# Nanobody substitutions against ribosomal protein uL29

The target was large ribosomal subunit protein uL29 from *Desulforudis audaxviator*.

Target sequence: MKVKELREMTDVELRKKLADTKDELFRLRFQSATGQLDNPMKIQEVRRRIARVKTVLRERELGIKHA

Starting nanobody, numbered sequentially along the chain: QVQLQESGGGLVQAGGSLRLSCAASGSTSGISVMGWYRQAPGKEREFVAGIDTSGDSGYADSVKGRFTISRDNAKNTVYLQMNSLKPEDTAVYYCAVLRAPPGAPPDDDGGQEIYWGQGTQVTVSS

Predicted starting complex, target first:
């Protein structure tokens, strides 16, 4: 959820979080199309979470360090 | 309109494998997500897997690690490789496709139309 919590996770935990969140996104997209999604903002929340996880993983892959 | 044709279902022993295919035809411009649902007797239709045009995919917990979804964008065809099949996987498998309205981006979540195939039976015997 929060970037601080994500940065405390291991790479393995982050990759699992990314996979699980992608699974949720596909379920929500189909639920939206069938009229079964009560909260349309949920897709936006899930997309933002995916972006945050990808950002943390990308920083680690590039070895980005801040003084 | 989009027409979906599934194939590859059948009878298989537990532990076996099957590969489902679904070809989309008709007004295929704007197809954004292709995927699979399944429905066992007496149960509601449930999500199995989905894949977008970039190749990102998602799965139901019950099939993760055993099923692999893929797609061929040039052929508008989605595949489901089902390995390590269990009797619990017995169901009618439905191809499902999300299509964006004309002029909308393929990944736009608003106004997506869903199209369903006729279904293909998968039976896993113990």
């Amino acid at each position: 959820m929060k970037v601080k919590e994500l940065r405390e996770m291991t790479d393995v935990e982050l990759r699992k979080k990314l996979a699980d969140t992608k699974d949720e996104l596909f379920r929500l997209r189909f639920q939206s199309a069938t009229g079964q999604l009560d909260n349309p903002m949920k897709i936006q929340e899930v997309r933002r979470r995916i972006a945050r996880v990808k950002t943390v993983l990308r920083e680690r892959e590039l070895g980005i360090k801040h003084a | 309109q989009v027409q979906l044709q599934e194939s590859g279902g059948g009878l298989v022993q537990a532990g076996g494998s099957l590969r489902l295919s679904c070809a989309a035809s008709g007004s295929t411009s704007g197809i954004s997500v292709m995927g699979w649902y399944r429905q066992a007797p007496g149960k509601e239709r449930e999500f199995v897997a989905g894949i977008d045009t970039s190749g990102d995919s998602g799965y139901a917990d019950s099939v993760k690690g055993r099923f692999t979804i893929s797609r061929d964008n040039a052929k508008n065809t989605v595949y489901l490789q089902m390995n390590s099949l269990k009797p619990e996987d017995t169901a009618v498998y439905y191809c499902a496709v999300l299509r964006a309205p004309p002029g909308a981006p393929p990944d736009d979540d608003g106004g997506q139309e869903i199209y369903w195939g006729q279904g293909t039976q998968v039976t896993v015997s113990s």

All structures and changes in binding described here came from computation, not from experiment.

## Candidate 1: S57M

Binder S57, in CDR2, only grazed target K22, D23 and F26. Replacing it with methionine was predicted to destabilize the complex. The longer side chain made no closer contact, while binder K64 lost its packing against target D23 and binder L98 lost target A33. The added bulk apparently found nothing to fill, and the starting design was kept.

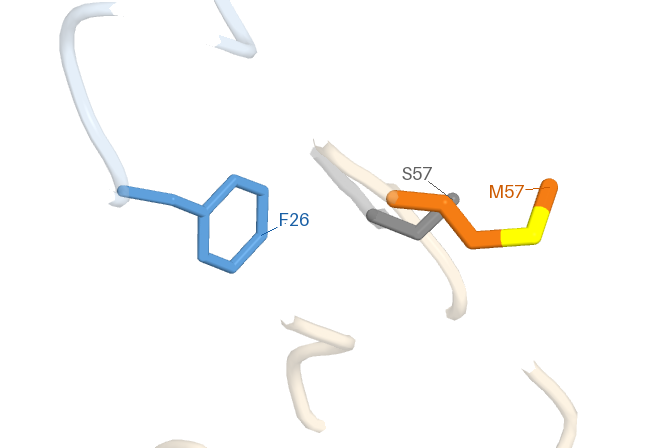
S57M beside target F26, with the old side chain in gray, the new one in orange and the target in blue. Each close-up shows one of several predicted models, with close polar atoms joined by dashes; the discussion ignores those that don't recur across predictions.

## Candidate 2: V33T

In CDR1, binder V33 rested against target F26, R29 and F30. The change to threonine was predicted to stabilize the complex, making this the best design so far. T33 kept both phenylalanine contacts but left R29, which formed a salt bridge with binder D52; binder I114 lost target T34. Threonine is shaped like valine but carries a hydroxyl, which may suit a spot where aromatic rings meet a charged arginine.

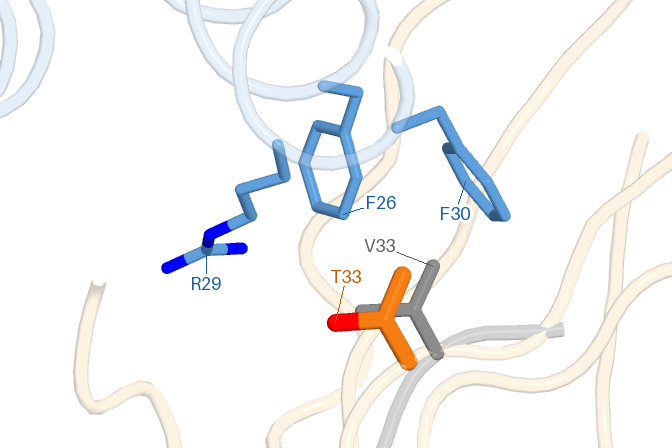
V33T with target F26, R29 and F30.

## Candidate 3: G35F

Binder G35, also in CDR1, lay just within reach of target F30. Phenylalanine here had a destabilizing effect in the prediction. Its ring packed against target F26 and F30, and binder T33 and W116 gained contacts, but binder T33 and F47 lost F30 and binder D56 lost F26. The ring probably displaced neighbors that already fitted well.

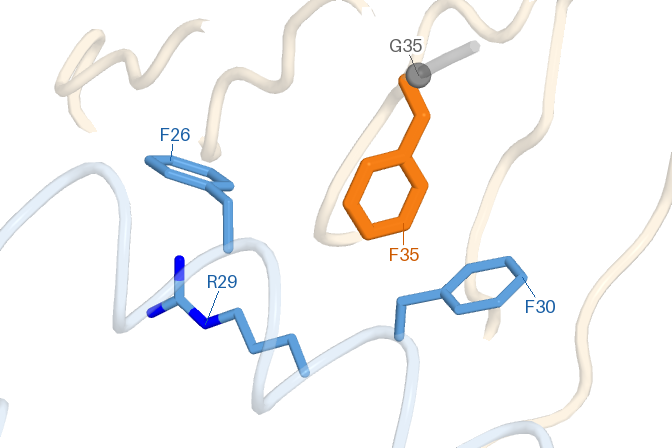
G35F with target F26, R29 and F30.

## Candidate 4: I51T, L98Q and I114Q

In CDR2, binder I51 brushed target F26. In CDR3, L98 packed against target R29, F30 and A33, and I114 lightly touched target F30, A33 and T34. Making all three polar was predicted to destabilize the complex greatly. T51 remained marginal, Q98 traded its packing for a hydrogen bond to the R29 backbone, and Q114 packed against A33. Losing nonpolar cover over F30 may have been costly, though no single substitution could be blamed.

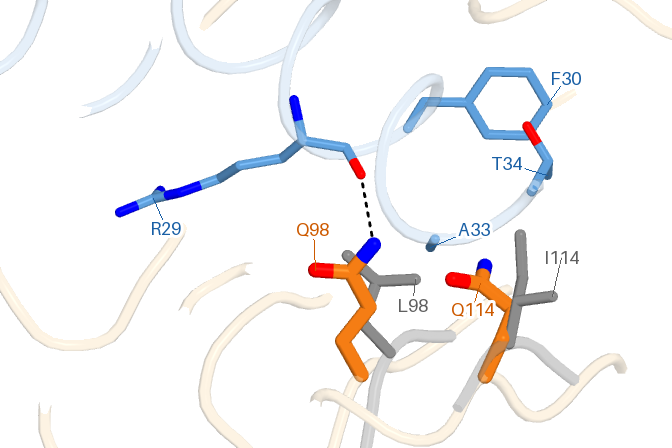
L98Q and I114Q with target R29, F30, A33 and T34.

## Candidate 5: D52I, D56N and S57R

Two CDR2 aspartates held salt bridges, binder D52 with target R29 and binder D56 with target K22 and K54. Both packed against target F26, and D56 against K22 too, while binder S57 skimmed those two residues. The three substitutions were predicted to destabilize the complex severely, and no reliable binding arrangement emerged. Removing two negative charges and adding a positive one plausibly clashed with this basic patch.

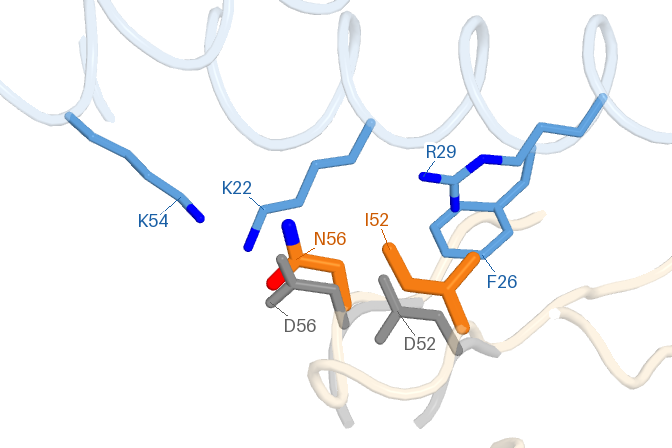
D56N and D52I, overlaid on the earlier design's pose, with target K22, F26, R29 and K54.

## Candidate 6: T53R

Binder T53, in CDR2, had no consistent contact with the target. Arginine left the predicted stability essentially unchanged and was not carried forward. It made no lasting contact either, which probably explains the tolerance. Elsewhere, binder I114 regained target T34, and binder D107 lost a backbone hydrogen bond to target R47.

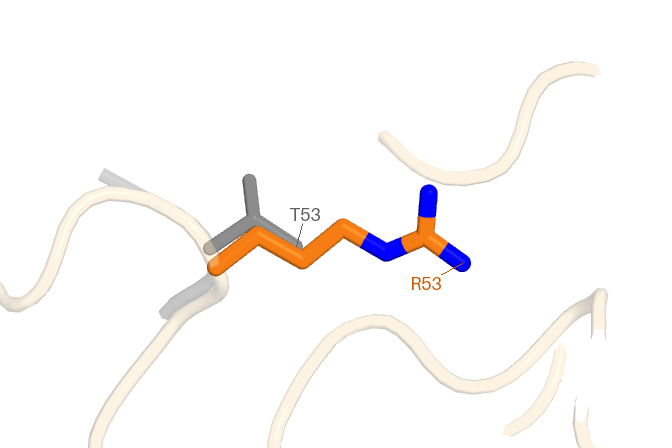
T53R, with no target residue close enough to be drawn.

## Candidate 7: G35R

Binder G35, at the edge of target F30, was next changed to arginine. A large destabilization was predicted, and the nanobody could not be placed on the target with confidence. As with phenylalanine, there was probably too little room, and a positive charge would also be poorly suited to this aromatic patch near target R29.

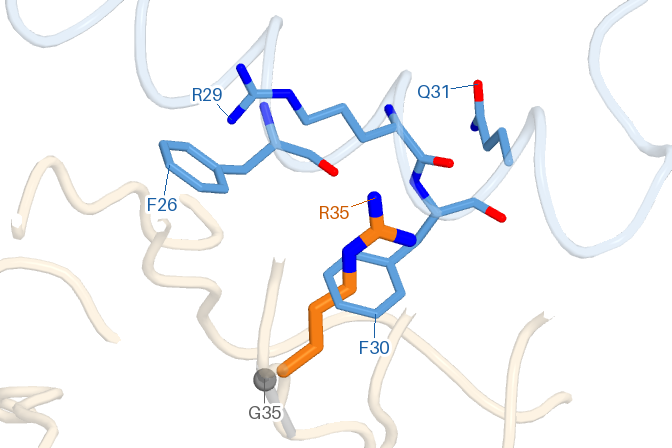
G35R, overlaid on the earlier design's pose, with target F26, R29, F30 and Q31.

## Candidate 8: T33V, R99K and A100L

Binder T33 packed against target F26 and F30, whereas R99 and A100 in CDR3 made no regular contact. Together, the substitutions were predicted to destabilize the complex. K99 and L100 stayed clear of the target, while V33 returned to target R29 and binder D52 lost its salt bridge there. This reversal of candidate 2 made valine the likeliest cause, although effects on the CDR3 loop could not be excluded.

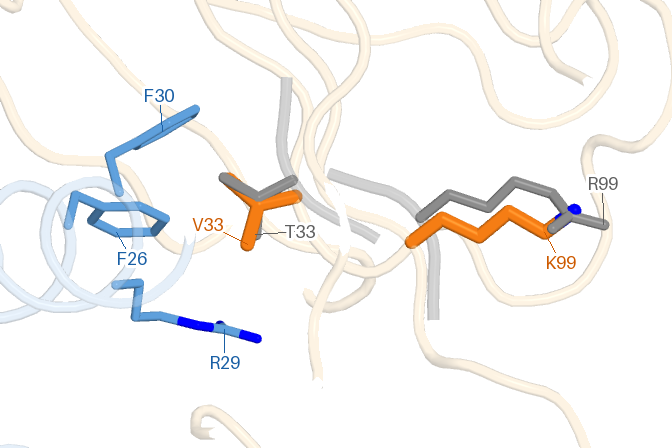
T33V and R99K with target F26, R29 and F30.

## Candidate 9: Q112I

Binder Q112, in CDR3, made only glancing contact with target A33. With isoleucine in its place, the complex was predicted to be less stable. The new side chain touched A33 just as lightly, so the contacts did not explain the loss.

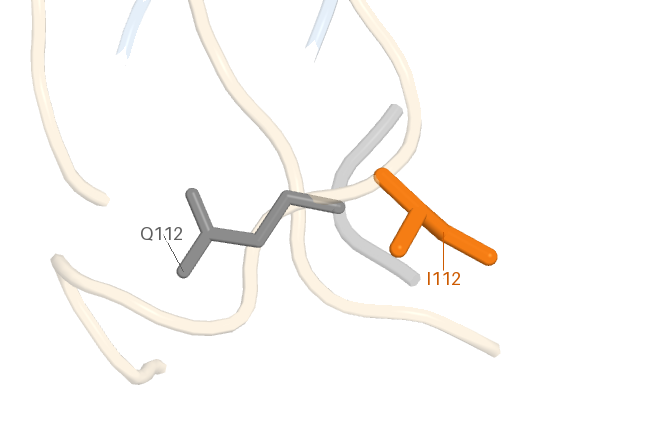
Q112I, with no target residue near enough to be shown.

## Candidate 10: I51L

Binder I51, which brushed target F26, was replaced by its isomer leucine. This was predicted to destabilize the complex strongly. L51 still hardly reached F26, and the only contact lost was between binder L98 and target A33, seemingly too little for so large an effect. Isoleucine's branching may support the shape of CDR2, which would mean that I51T could also have contributed in candidate 4.

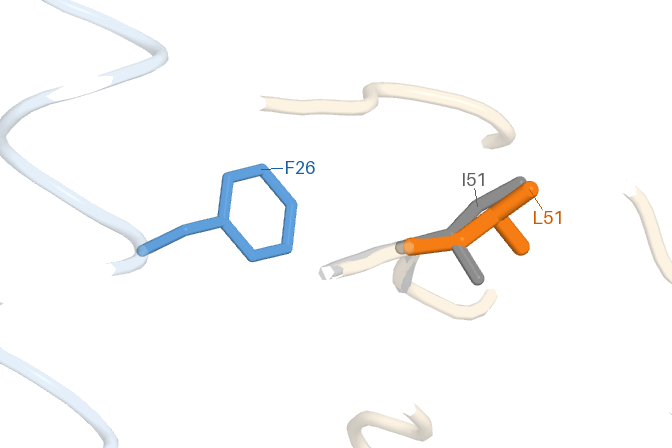
I51L beside target F26.

## Candidate 11: T33V, P106S and Q112E

Binder T33 lay against target F26 and F30. In CDR3, P106 had no persistent contact and Q112 grazed target A33. The prediction for this combination was a less stable complex. V33 kept both rings, S106 stayed away, and binder I114 gained target A33 and T34. E112 formed a salt bridge with target R29, but binder D52 lost its own, so the new pair may merely have replaced an old one. Binder D56 and K64 also lost packing contacts.

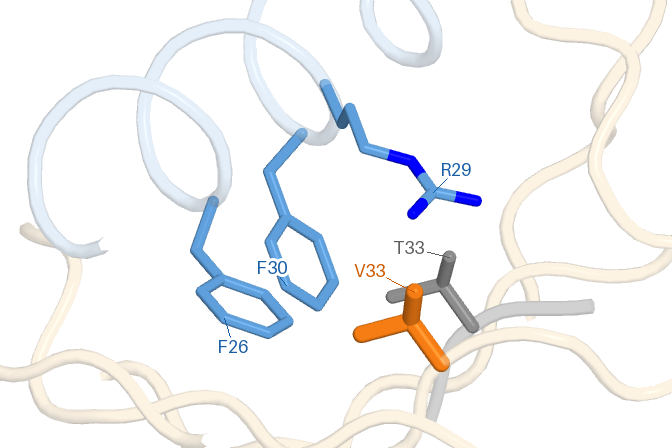
T33V with target F26, R29 and F30.

## Candidate 12: D56E, A96Y and D107E

Binder D56 paired with target K22 and K54 and packed against K22 and F26. In CDR3, A96 packed against target F30, and D107 made a backbone hydrogen bond to target R47. These substitutions were predicted to stabilize the complex, and all three entered the best design so far.

E56 kept both salt bridges and the F26 contact, while E107 only skimmed R47. Y96 packed against F30, which binder T33 and L98 no longer did, and binder I114 gained target A33. Tyrosine may have covered F30 better than alanine, or glutamate may have reached the lysines more comfortably, but this candidate could not separate the effects.

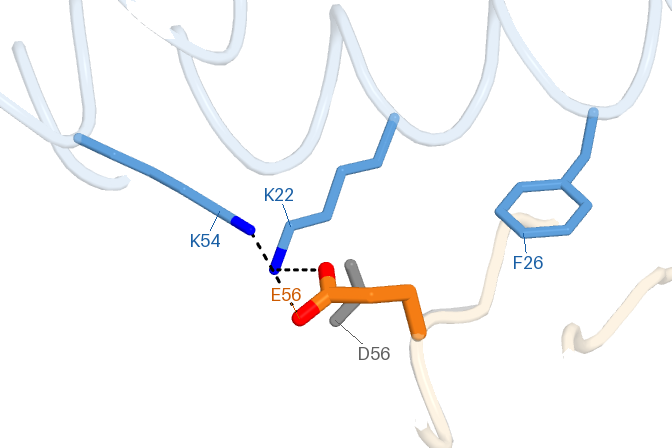
D56E with target K22, F26 and K54.

## Candidate 13: D109G

Binder D109, in CDR3, formed a salt bridge with target R47. Glycine was predicted to destabilize the complex substantially. G109 made no steady contact, binder F47, E56 and K64 each lost packing, and binder D61 came close to the like-charged target D20. New contacts from binder I114 and W116 evidently did not compensate. The cause could have been a missing negative charge near a basic surface, a more flexible loop, or both.

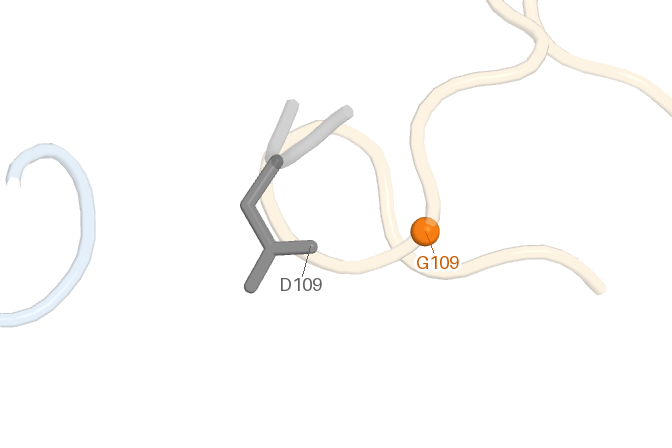
D109G, with the old binder overlaid on the new pose and no target residue close enough to be drawn.

## Candidate 14: T33V

Binder T33, now packing only against target F26, was returned to valine with no other change. The predicted result was a much less stable complex, even though V33 added packing against target R29 and binder S32 gained a hydrogen bond to it. The salt bridge from binder D52 survived, so that pair could not fully account for threonine's advantage. The hydroxyl itself seemed to matter, in a way the contacts did not reveal.

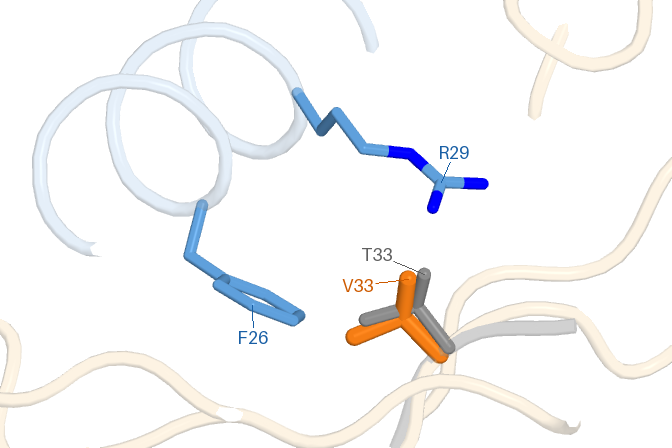
T33V with target F26 and R29.

## Candidate 15: D109E

Binder D109, the partner of target R47, was lengthened to glutamate. The complex was predicted to be about as stable as before, and aspartate was retained. E109 lost the salt bridge and only brushed target Q44, and binder L98 left target R29. However, binder E107 paired with R29, and binder D108 packed against target I43 and made a backbone hydrogen bond with Q44. Set beside D109G, this suggested that an acidic loop could find alternative partners and did not need that particular salt bridge.

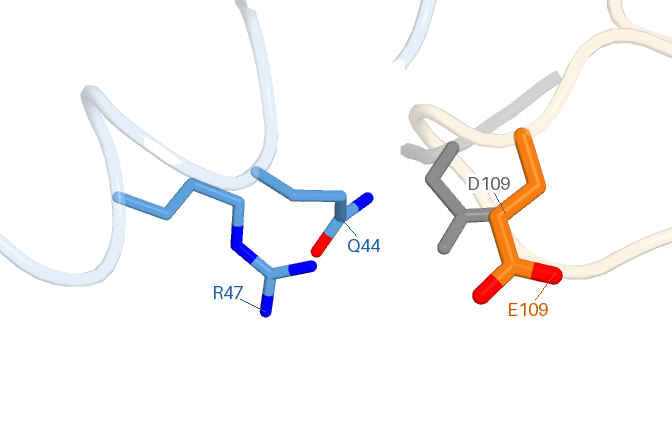
D109E with target Q44 and R47.

## Candidate 16: T33V, E56D and Y96A

Binder T33 and E56 both packed against target F26, E56 also paired with target K22 and K54, and binder Y96 lay against target F30. Restoring their starting residues was predicted to destabilize the complex sharply. V33 touched F26, R29 and F30, D56 kept its salt bridges but packed against K22 instead of F26, and A96 still reached F30. Because T33V alone had been very unfavorable, the result said little about the other two substitutions.

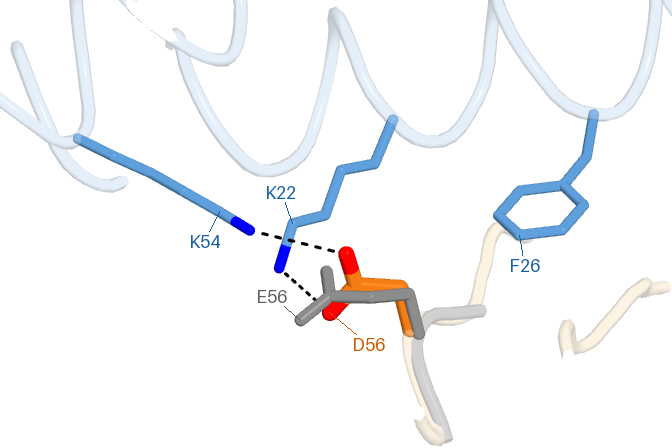
E56D with target K22, F26 and K54.

## Candidate 17: Y96A, P101L and E107D

Within CDR3, binder Y96 packed against target F30, P101 had no stable contact, and E107 grazed target R47. A large loss of stability was predicted for this candidate. Neither L101 nor D107 held a contact. A96 stayed on F30, joined by binder T33 and L98, while binder E56 lost target F26. The missing aromatic ring was a plausible cause, although removing proline might also have loosened the loop.

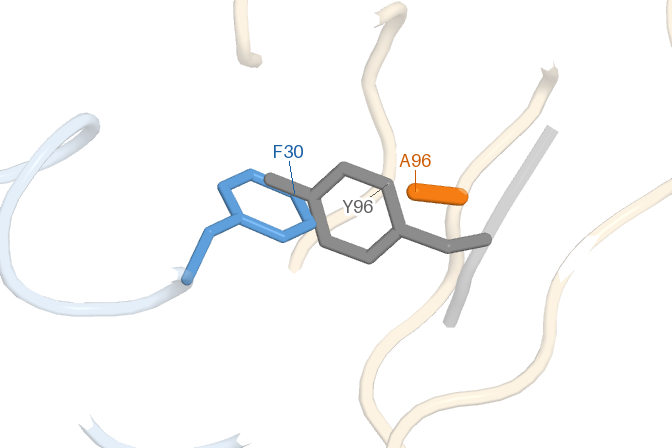
Y96A beside target F30.

## Candidate 18: T33I, E56S and Y96A

These substitutions removed binder T33 from target F26, binder E56 from F26 and its salt bridges with target K22 and K54, and binder Y96 from target F30. They were predicted to destabilize the complex greatly. I33 packed against F26, R29 and F30, and A96 against F30, but S56 formed neither salt bridge. Binder E107 gained one with target R29. Losing the hydroxyl, the acid or the ring could each have contributed.

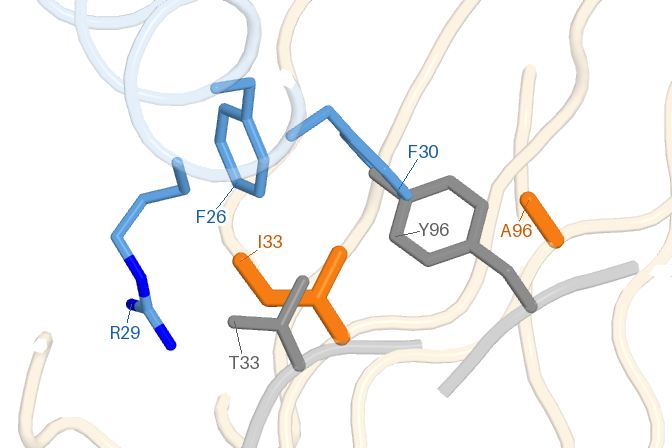
T33I and Y96A with target F26, R29 and F30.

## Candidate 19: E107D

Binder E107, in slight contact with target R47, was shortened to aspartate. This was predicted neither to stabilize nor to destabilize the complex appreciably, so glutamate stayed. D107 touched R47 just as lightly. The length of this acid apparently mattered little, pointing to D56E or A96Y for the gain in candidate 12, and to Y96A or P101L for the loss in candidate 17.

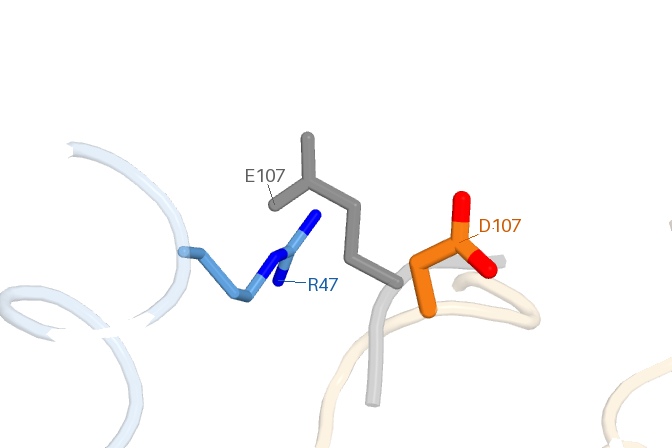
E107D beside target R47.

## The final design

Candidate 12 was the best overall, carrying V33T, D56E, A96Y and D107E. It was predicted to form a far more stable complex than the starting nanobody, with moderate confidence in the modelled interface.

Final sequence: QVQLQESGGGLVQAGGSLRLSCAASGSTSGISTMGWYRQAPGKEREFVAGIDTSGESGYADSVKGRFTISRDNAKNTVYLQMNSLKPEDTAVYYCYVLRAPPGAPPEDDGGQEIYWGQGTQVTVSS

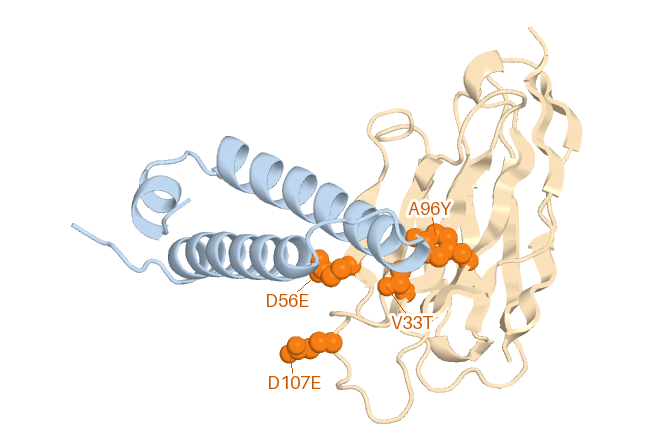
The whole final complex, with the target in pale blue, the binder in pale orange and side chains that differ from the start as orange spheres.

## What this target wants from a binder

The predictions favored aromatic and nonpolar cover for the target's helical F26 and F30. Binder framework F47 packed against both and against target R27, while binder Y37, Y96 and I114 met F30, and L98 and I114 covered target A33. Tyrosine at 96 looked useful but was never tested alone. The best-supported preference was for threonine over valine at binder position 33, beside F26.

Around this core, the predictions favored acids facing the target's basic residues: binder D52 for R29, E56 for K22 and K54, and an acid at 109 near R47 or Q44. Aspartate and glutamate served about equally at binder positions 107 and 109. On the target's acidic side, binder K64 paired with D20 and D23, and binder Y59 made a backbone hydrogen bond to D23. Binder D61 remained near the like-charged D23 and was never varied.

The predictions argued against large side chains at binder position 35, leucine at 51, methionine at 57, glycine at 109 and isoleucine at 112. They also disfavored the combinations that stripped acids from CDR2 or made positions 51, 98 and 114 polar. Added contacts often accompanied lower predicted stability, so a new contact had to be weighed against what it displaced.